# Nanobody mutations against an HTH arsR-type domain-containing protein

Target, from the Parcubacteria group: MLDALGLPLRRKLLKRLQKGGAMSLSKLADPFGMKLPRIHRQVMVLERVGLVTTHKRGRVRMCVYNRTGFAELAAWLRSQSQ

Starting nanobody, numbered sequentially along the chain: QVQLVESGGGLVQAGGSLRLACIASGRTSSIDVMAWFRQAPGKEREFVAAILIVVGITYYGESVKGRFTISRDNAKNTVYLQMNRLKPEDTAVYFCAAIEVSRKPGGTNTYKLFWGQGTQVTVSS

A model of the two together, with the target as the first chain:
Amino acid sequence: MLDALGLPLRRKLLKRLQKGGAMSLSKLADPFGMKLPRIHRQVMVLERVGLVTTHKRGRVRMCVYNRTGFAELAAWLRSQSQ
Amino acid sequence: QVQLVESGGGLVQAGGSLRLACIASGRTSSIDVMAWFRQAPGKEREFVAAILIVVGITYYGESVKGRFTISRDNAKNTVYLQMNRLKPEDTAVYFCAAIEVSRKPGGTNTYKLFWGQGTQVTVSS
């Protein structure tokens, strides 16, 4: 299912991580004024497609932009030429 | 289960334009990428264009960059391929593809493809 309301938010989340580096899910969510589970769902979408990685550091979930994510997808698409 | 239906193929003179459409139906909630591939007789299948749905980023093969545009409408599950300045070498069966992408933490990406039946594009000189 494609989520039209989530696309602008996903772009903003990705941009914030690209510019701000690794940050906790709660810090990532701060400027958006939304409940944390909603932000978490969008981060999981980005992680599933390889644009973001997350990991636990103690009790917090850290979010990190994956700099190679776009290139990996592009390479895979081109490899389907067979 | 995902079903893909292409339309818009046909015969066109060199220099002309065509617009292909692909409508996805069924269980479309996990589709991450919509793409177009093409295959001419006796040749390998070639990547043409793709759009990463979750962020709207587009990718193009080198042979079509600048001439073809992939887009999707505001209603989800439909993508278009606008083909301009067509050349005889663009003659091929064009296939729509839907791709599910999965990445586990610390793992590699996995990809699952679903193919449409294809639509013929013929460019005459």

All structures and binding effects here are computed rather than measured.

## I57L/L113A

Binder I57, in CDR2, rests on target F70, and L113, in CDR3, on target W76. What do leucine and alanine do in their place?

Prediction: Binding is essentially unchanged, and the starting design remains the current lead. L57 has no stable contact and A113 only grazes target W76. Both contacts may be dispensable, or offset by new ones such as binder Y111 against target L73.

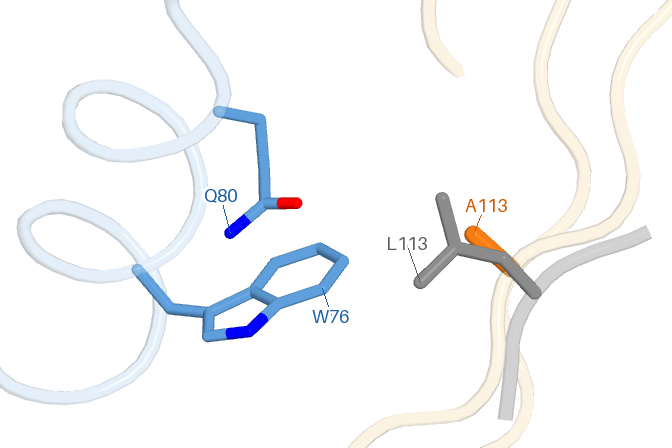
L113A beside target W76 and Q80, with the old side chain gray, the new one orange and target residues blue. Throughout, dashed lines are the polar contacts of just the one model drawn; the text goes by what most predictions agree on, which may be fewer bonds.

## I57F/R103V

Binder I57 touches target F70. R103, in CDR3, forms a salt bridge with target E72, lies against G50 and hydrogen-bonds backbone to backbone with R48. How do phenylalanine and valine compare?

Prediction: The pair severely impairs binding and is dropped. No reliable pose emerges, so contacts cannot show which mutation is responsible.

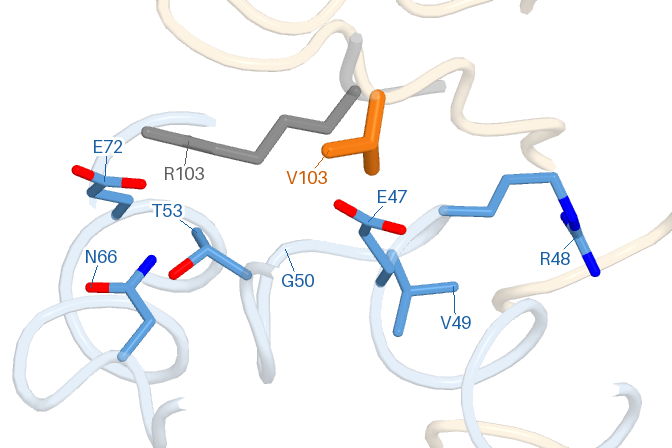
R103V, overlaid on the lead's pose, near target R48, G50 and E72.

## P105N

Binder P105, in CDR3, has no lasting target contact. Does asparagine here matter?

Prediction: Binding improves, and this mutant becomes the current lead. N105 makes no lasting contact either, but binder Y59 gains a hydrogen bond to the backbone of target F70. Removing proline's constraint may let the loop settle differently, though the contacts leave this unexplained.

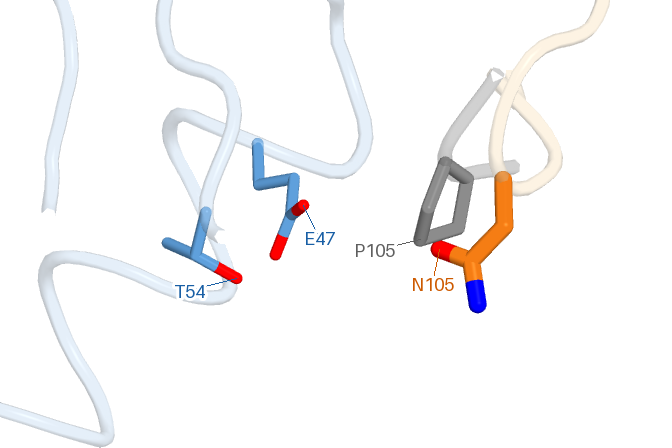
P105N with target E47 and T54.

## I53D/I57L

In CDR2, binder I53 brushes target L7 and I57 meets target F70. What follows from aspartate at 53 and leucine at 57?

Prediction: The mutant binds far worse and is set aside. D53 lies against target L2 and L57 keeps F70, while binder Y59 loses its hydrogen bond. Since I57L appeared in a neutral pair, a charge beside nonpolar L2 is the likelier problem, though untested alone.

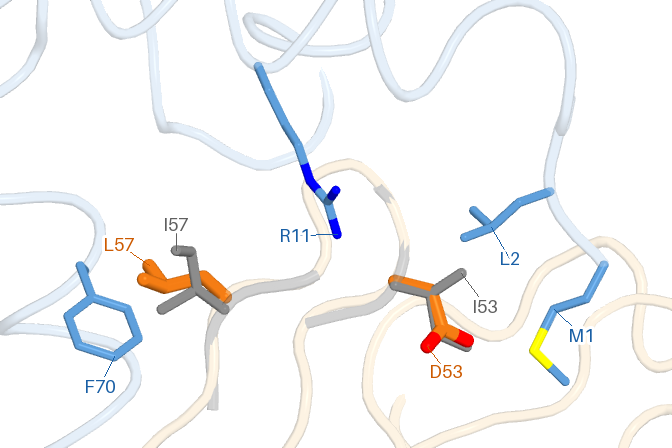
I53D/I57L with target M1, L2, R11 and F70.

## V101Y/Y111V

In CDR3, binder V101 touches target V49 and hydrogen-bonds through its backbone to target R48, while Y111 leans on target W76. Can they trade side chains?

Prediction: The swap greatly impairs binding, so the lead stands. V111 still reaches target W76, but Y101 barely meets R48 and V49, and the bond to R48 is gone. A large ring may hold the loop away from the target.

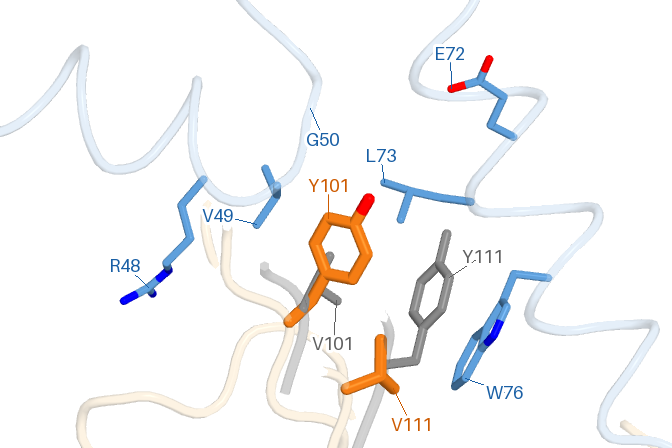
V101Y/Y111V around target R48, V49 and W76.

## G56T

Binder G56, in CDR2, only skims target L7 and R11. What does threonine do here?

Prediction: Binding is sharply impaired, and the mutation is discarded. T56 adds no real contact, and binder V101 loses its hydrogen bond to target R48. Threonine branches next to the backbone, which may strain this loop and shift the pose.

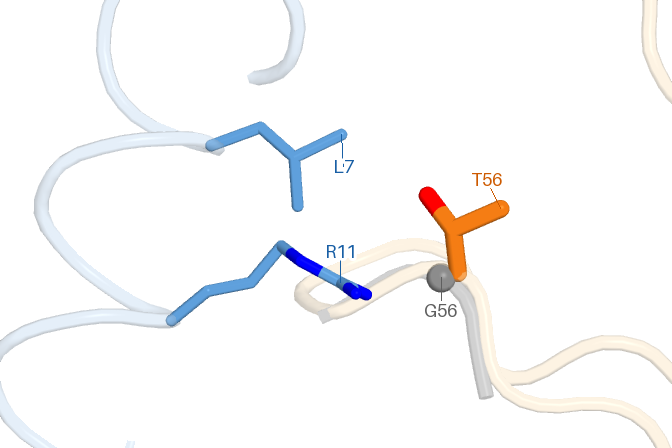
G56T beside target L7 and R11.

## R103K/Y111H

Binder R103 engages target R48, G50 and E72, and Y111 contacts target W76. How do lysine and histidine fare?

Prediction: Together they impair binding and are not kept. H111 stays on target W76, but K103 has no stable partner despite its charge. Binder Y59 and V101 also lose hydrogen bonds, so the cost may be spread across the interface.

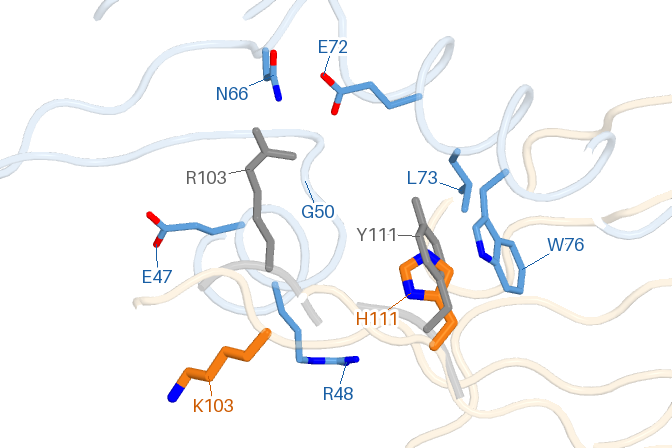
R103K/Y111H near target R48, G50, E72 and W76.

## Y59M/L113N

Binder Y59, in CDR2, covers target F70, L73, A74 and L77 and hydrogen-bonds to the F70 backbone. L113 now just grazes target W76 and Q80. What about methionine and asparagine?

Prediction: Binding is impaired, leaving the lead in place. M59 covers the same residues without the hydrogen bond, and N113 contacts target W76. A flexible chain may suit this patch less than a ring, though N113 could also be responsible.

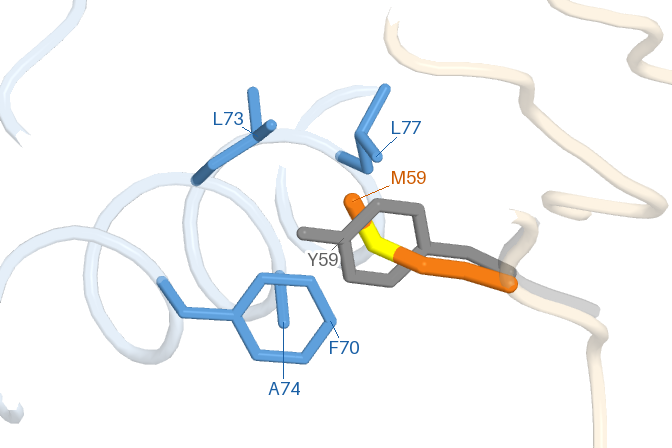
Y59M against target F70, L73, A74 and L77.

## D32Y

Binder D32, in CDR1, forms a salt bridge with target R48 and touches V49. How does tyrosine compare?

Prediction: This mutation strongly impairs binding and is rejected. Y32 reaches target L2, V45, R48 and V49 and hydrogen-bonds to R48. That broader contact apparently cannot make up for the lost charge pair and for losses elsewhere, including binder A50 against target L77.

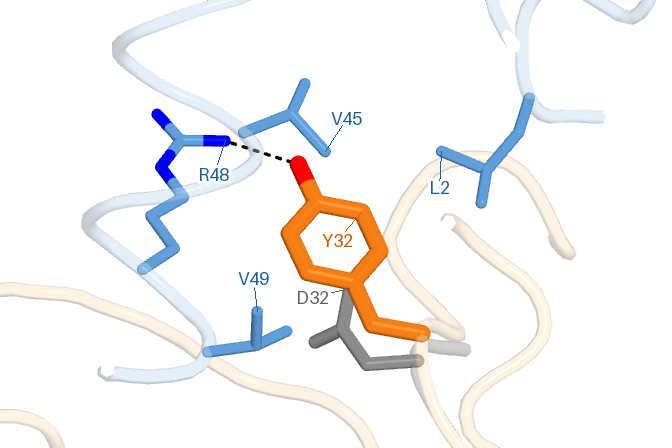
D32Y among target L2, V45, R48 and V49.

## V33S/A50M

Binder V33, in CDR1, sits on target L73, and A50, in CDR2, on target L77. What happens with serine and methionine?

Prediction: Binding suffers heavily, and the lead is retained. S33 hardly touches the target. M50 spreads over target F70, L73, A74 and L77, while binder L52 and Y59 lose L73. Methionine may crowd its neighbours, and polar serine probably suits this hydrophobic surface poorly.

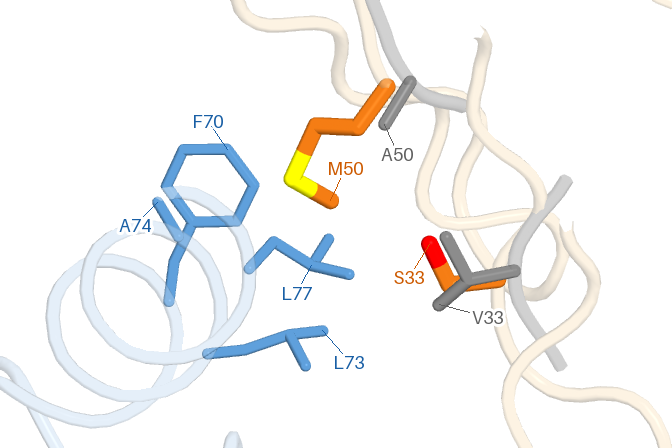
V33S/A50M facing target F70, L73, A74 and L77.

## Y59F/N105E

Binder Y59 lies across target F70, L73, A74 and L77, hydrogen-bonded to F70, while N105 has no stable partner. What do phenylalanine and glutamate bring?

Prediction: They impair binding and are left behind. F59 keeps only target L73 and L77, E105 finds no partner, and binder V101 loses its bond to target R48. Either the missing hydroxyl or the new CDR3 charge could have shifted the fit.

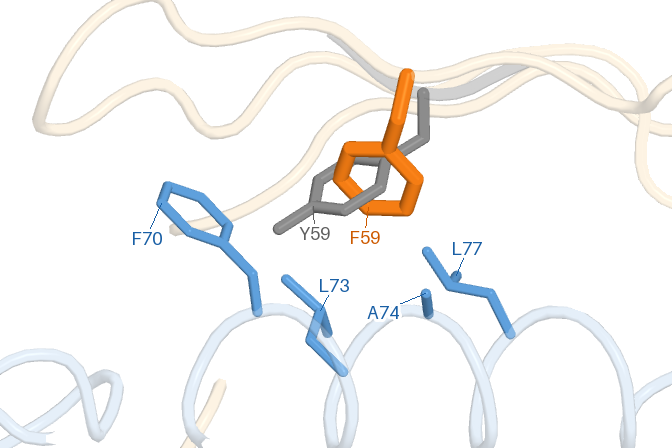
Y59F with target F70, L73, A74 and L77.

## I53L/G56D

Binder I53 brushes target L7, and G56 skims target L7 and R11. How does CDR2 respond to leucine and aspartate?

Prediction: The pair improves binding, giving a new current lead. L53 settles against target M1 and L2, and D56 against L7. Both add contact, so neither can take sole credit. Unlike threonine, aspartate is unbranched next to the backbone, and its charge may suit nearby target R11, although no salt bridge appears.

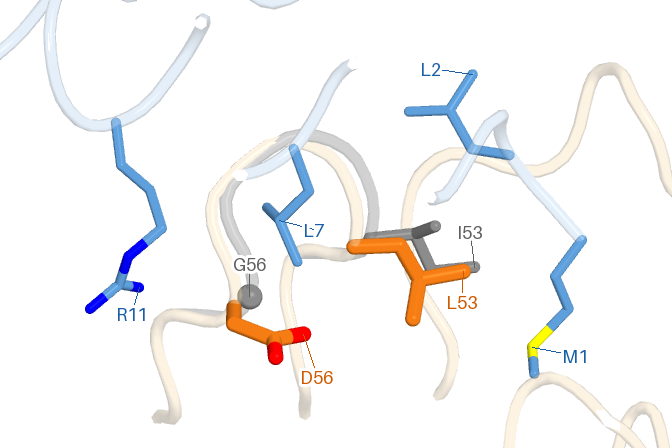
I53L/G56D with target M1, L2, L7 and R11.

## I57T/Y59F

Binder I57 touches target F70, and Y59 hydrogen-bonds to that residue while covering it and target L73, A74 and L77. What do threonine and phenylalanine do together?

Prediction: Binding improves, and this mutant takes over as the current lead. T57 keeps target F70, F59 retains the whole patch, and binder L52 gains target L51. The hydroxyl at 59 thus seems dispensable. Y59F fared worse alongside N105E, so its effect may depend on the surrounding mutations.

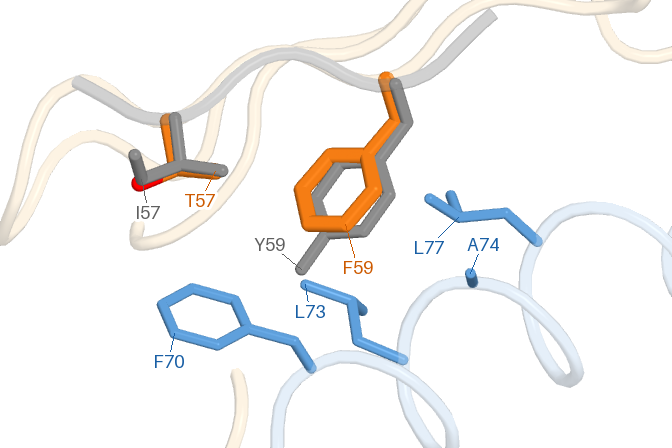
I57T/Y59F against target F70, L73, A74 and L77.

## A35L/Y111M

Binder A35, in CDR1, barely reaches target L77, and Y111 rests on target W76. What is the effect of leucine and methionine?

Prediction: Binding is greatly impaired, and neither mutation is adopted. The complex cannot be modelled with confidence, so crowding at 35 is only a guess.

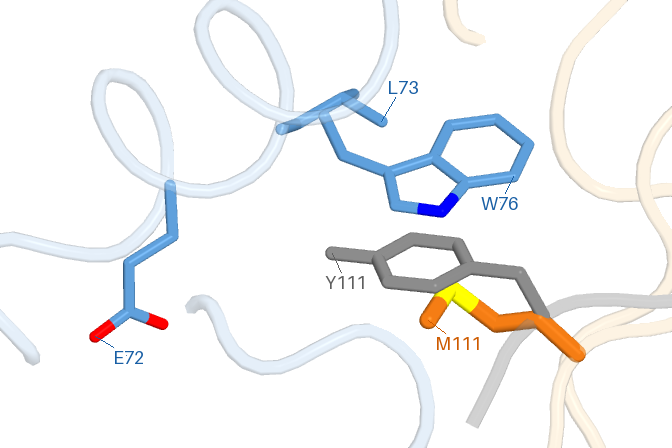
Y111M, overlaid on the lead's pose, near target E72, L73 and W76.

## A35M/D56A

Binder A35 lies at the edge of target L77, and D56 contacts target L7. How do methionine and alanine perform?

Prediction: The mutant binds much worse, so the lead holds. M35 reaches target L77 and A56 keeps L7, but binder F47 loses target R78 and F59 loses target F70. Extra bulk at 35 may displace these neighbours, and removing the charge at 56 may also cost something.

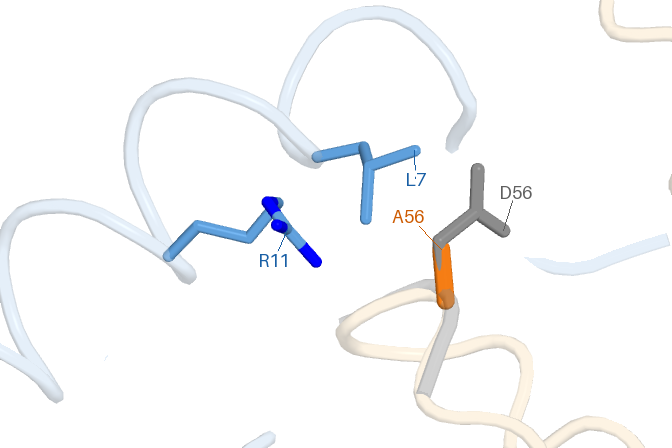
D56A beside target L7 and R11.

## L53V/V55T

In CDR2, binder L53 touches target M1. V55 nestles among target R10, R11, L51 and F70, with a backbone hydrogen bond to R11. What changes with valine and threonine?

Prediction: These mutations impair binding and are not carried forward. V53 scarcely reaches the target, and T55 keeps only the hydrogen bond. Shortening one side chain and making the other polar probably weakens hydrophobic packing.

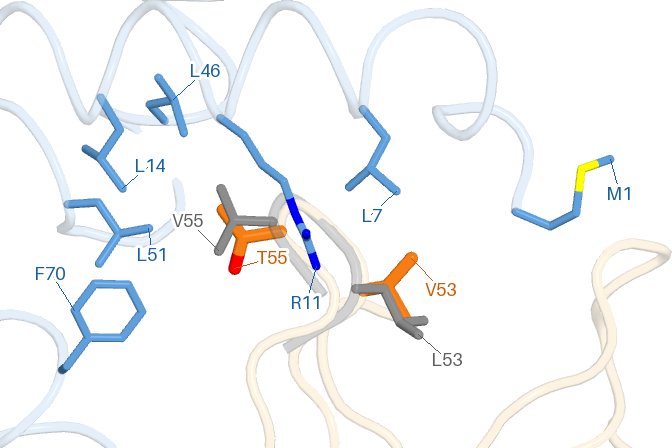
L53V/V55T near target M1, L7, R11, L51 and F70.

## R103K/Y111R

Binder R103 contacts target R48, G50 and E72, and Y111 contacts target W76. What results from lysine paired with arginine?

Prediction: Binding is about the same, and the lead is unchanged. K103 again has no stable contact, but R111 lies against target W76, and binder N109 gains a hydrogen bond to the backbone of target R48. Arginine can stack on tryptophan, and these contacts may offset the lost salt bridge.

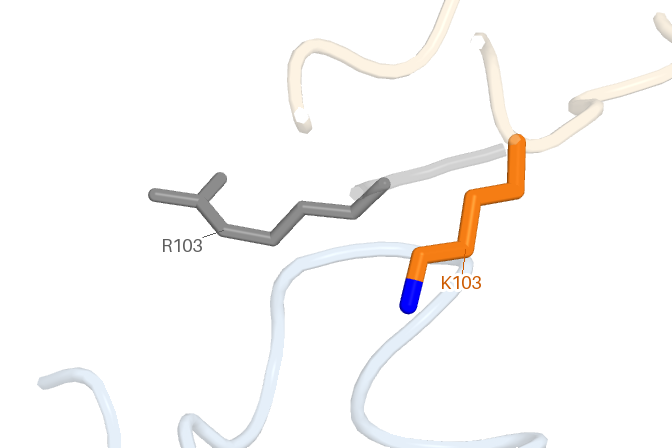
R103K, with the earlier binder overlaid on the mutant's pose and no target residue near enough to draw.

## S29E/L52I

Binder S29, in CDR1, grazes target M1 and L2, and L52, in CDR2, contacts target L51, F70 and L73. How do glutamate and isoleucine compare?

Prediction: Binding is impaired, and the lead stays. E29 remains peripheral, I52 loses target L51, and binder F59 loses target L73 and L77. Isoleucine's different branching may disturb this cluster, though E29 could contribute.

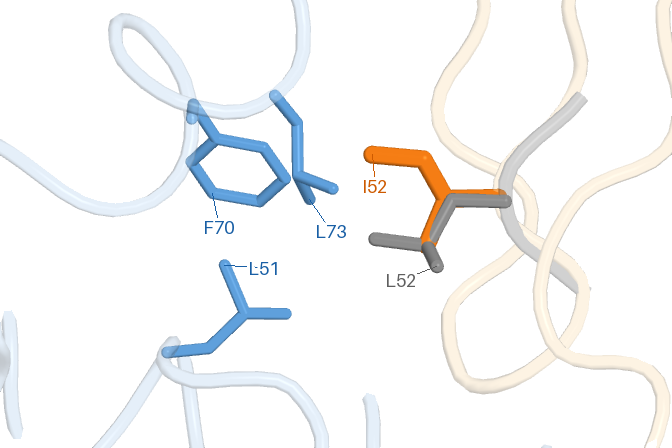
L52I with target L51, F70 and L73.

## What this target wants from a binder

The best design carries I53L/G56D/I57T/Y59F/P105N and is predicted to bind far better than the starting nanobody.

Final sequence: QVQLVESGGGLVQAGGSLRLACIASGRTSSIDVMAWFRQAPGKEREFVAAILLVVDTTFYGESVKGRFTISRDNAKNTVYLQMNRLKPEDTAVYFCAAIEVSRKNGGTNTYKLFWGQGTQVTVSS

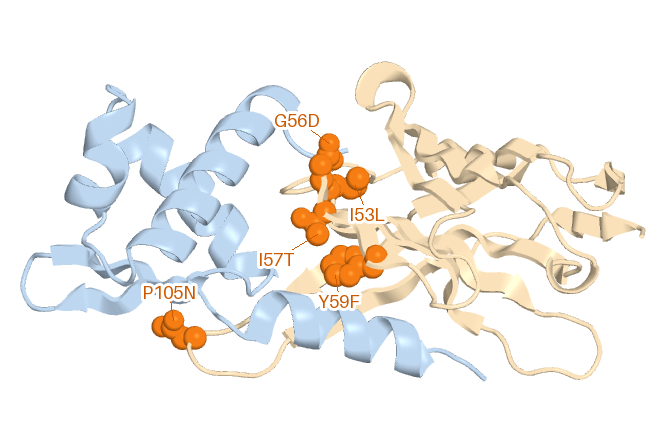
The final complex, with the target pale blue, the binder pale orange and mutated side chains as orange spheres.

The predictions favor close hydrophobic cover of target F70, L73, A74 and L77, supplied by binder V33, F47, A50, L52 and an aromatic ring at 59. Binder L53, V54 and V55 extend this nonpolar surface toward target M1, L2, V49 and L51, with backbone hydrogen bonds to target R10 and R11. Binder D56, T57 and N105 complete the favored combination, though only N105 was introduced alone.

Target R48 is best served by an acidic side chain at binder 32 and the backbone of a compact V101. Binder I99, Y111 and L113 cover target W76, where arginine at 111 also appears tolerated. The salt bridge from binder R103 to target E72 seems replaceable.

The clearest mutations to avoid are D32Y and G56T, each predicted to impair binding greatly on its own. Paired mutants also argue, less directly, against bulk at binder 35, 50 or 101 and polar side chains at 33, 53 or 55.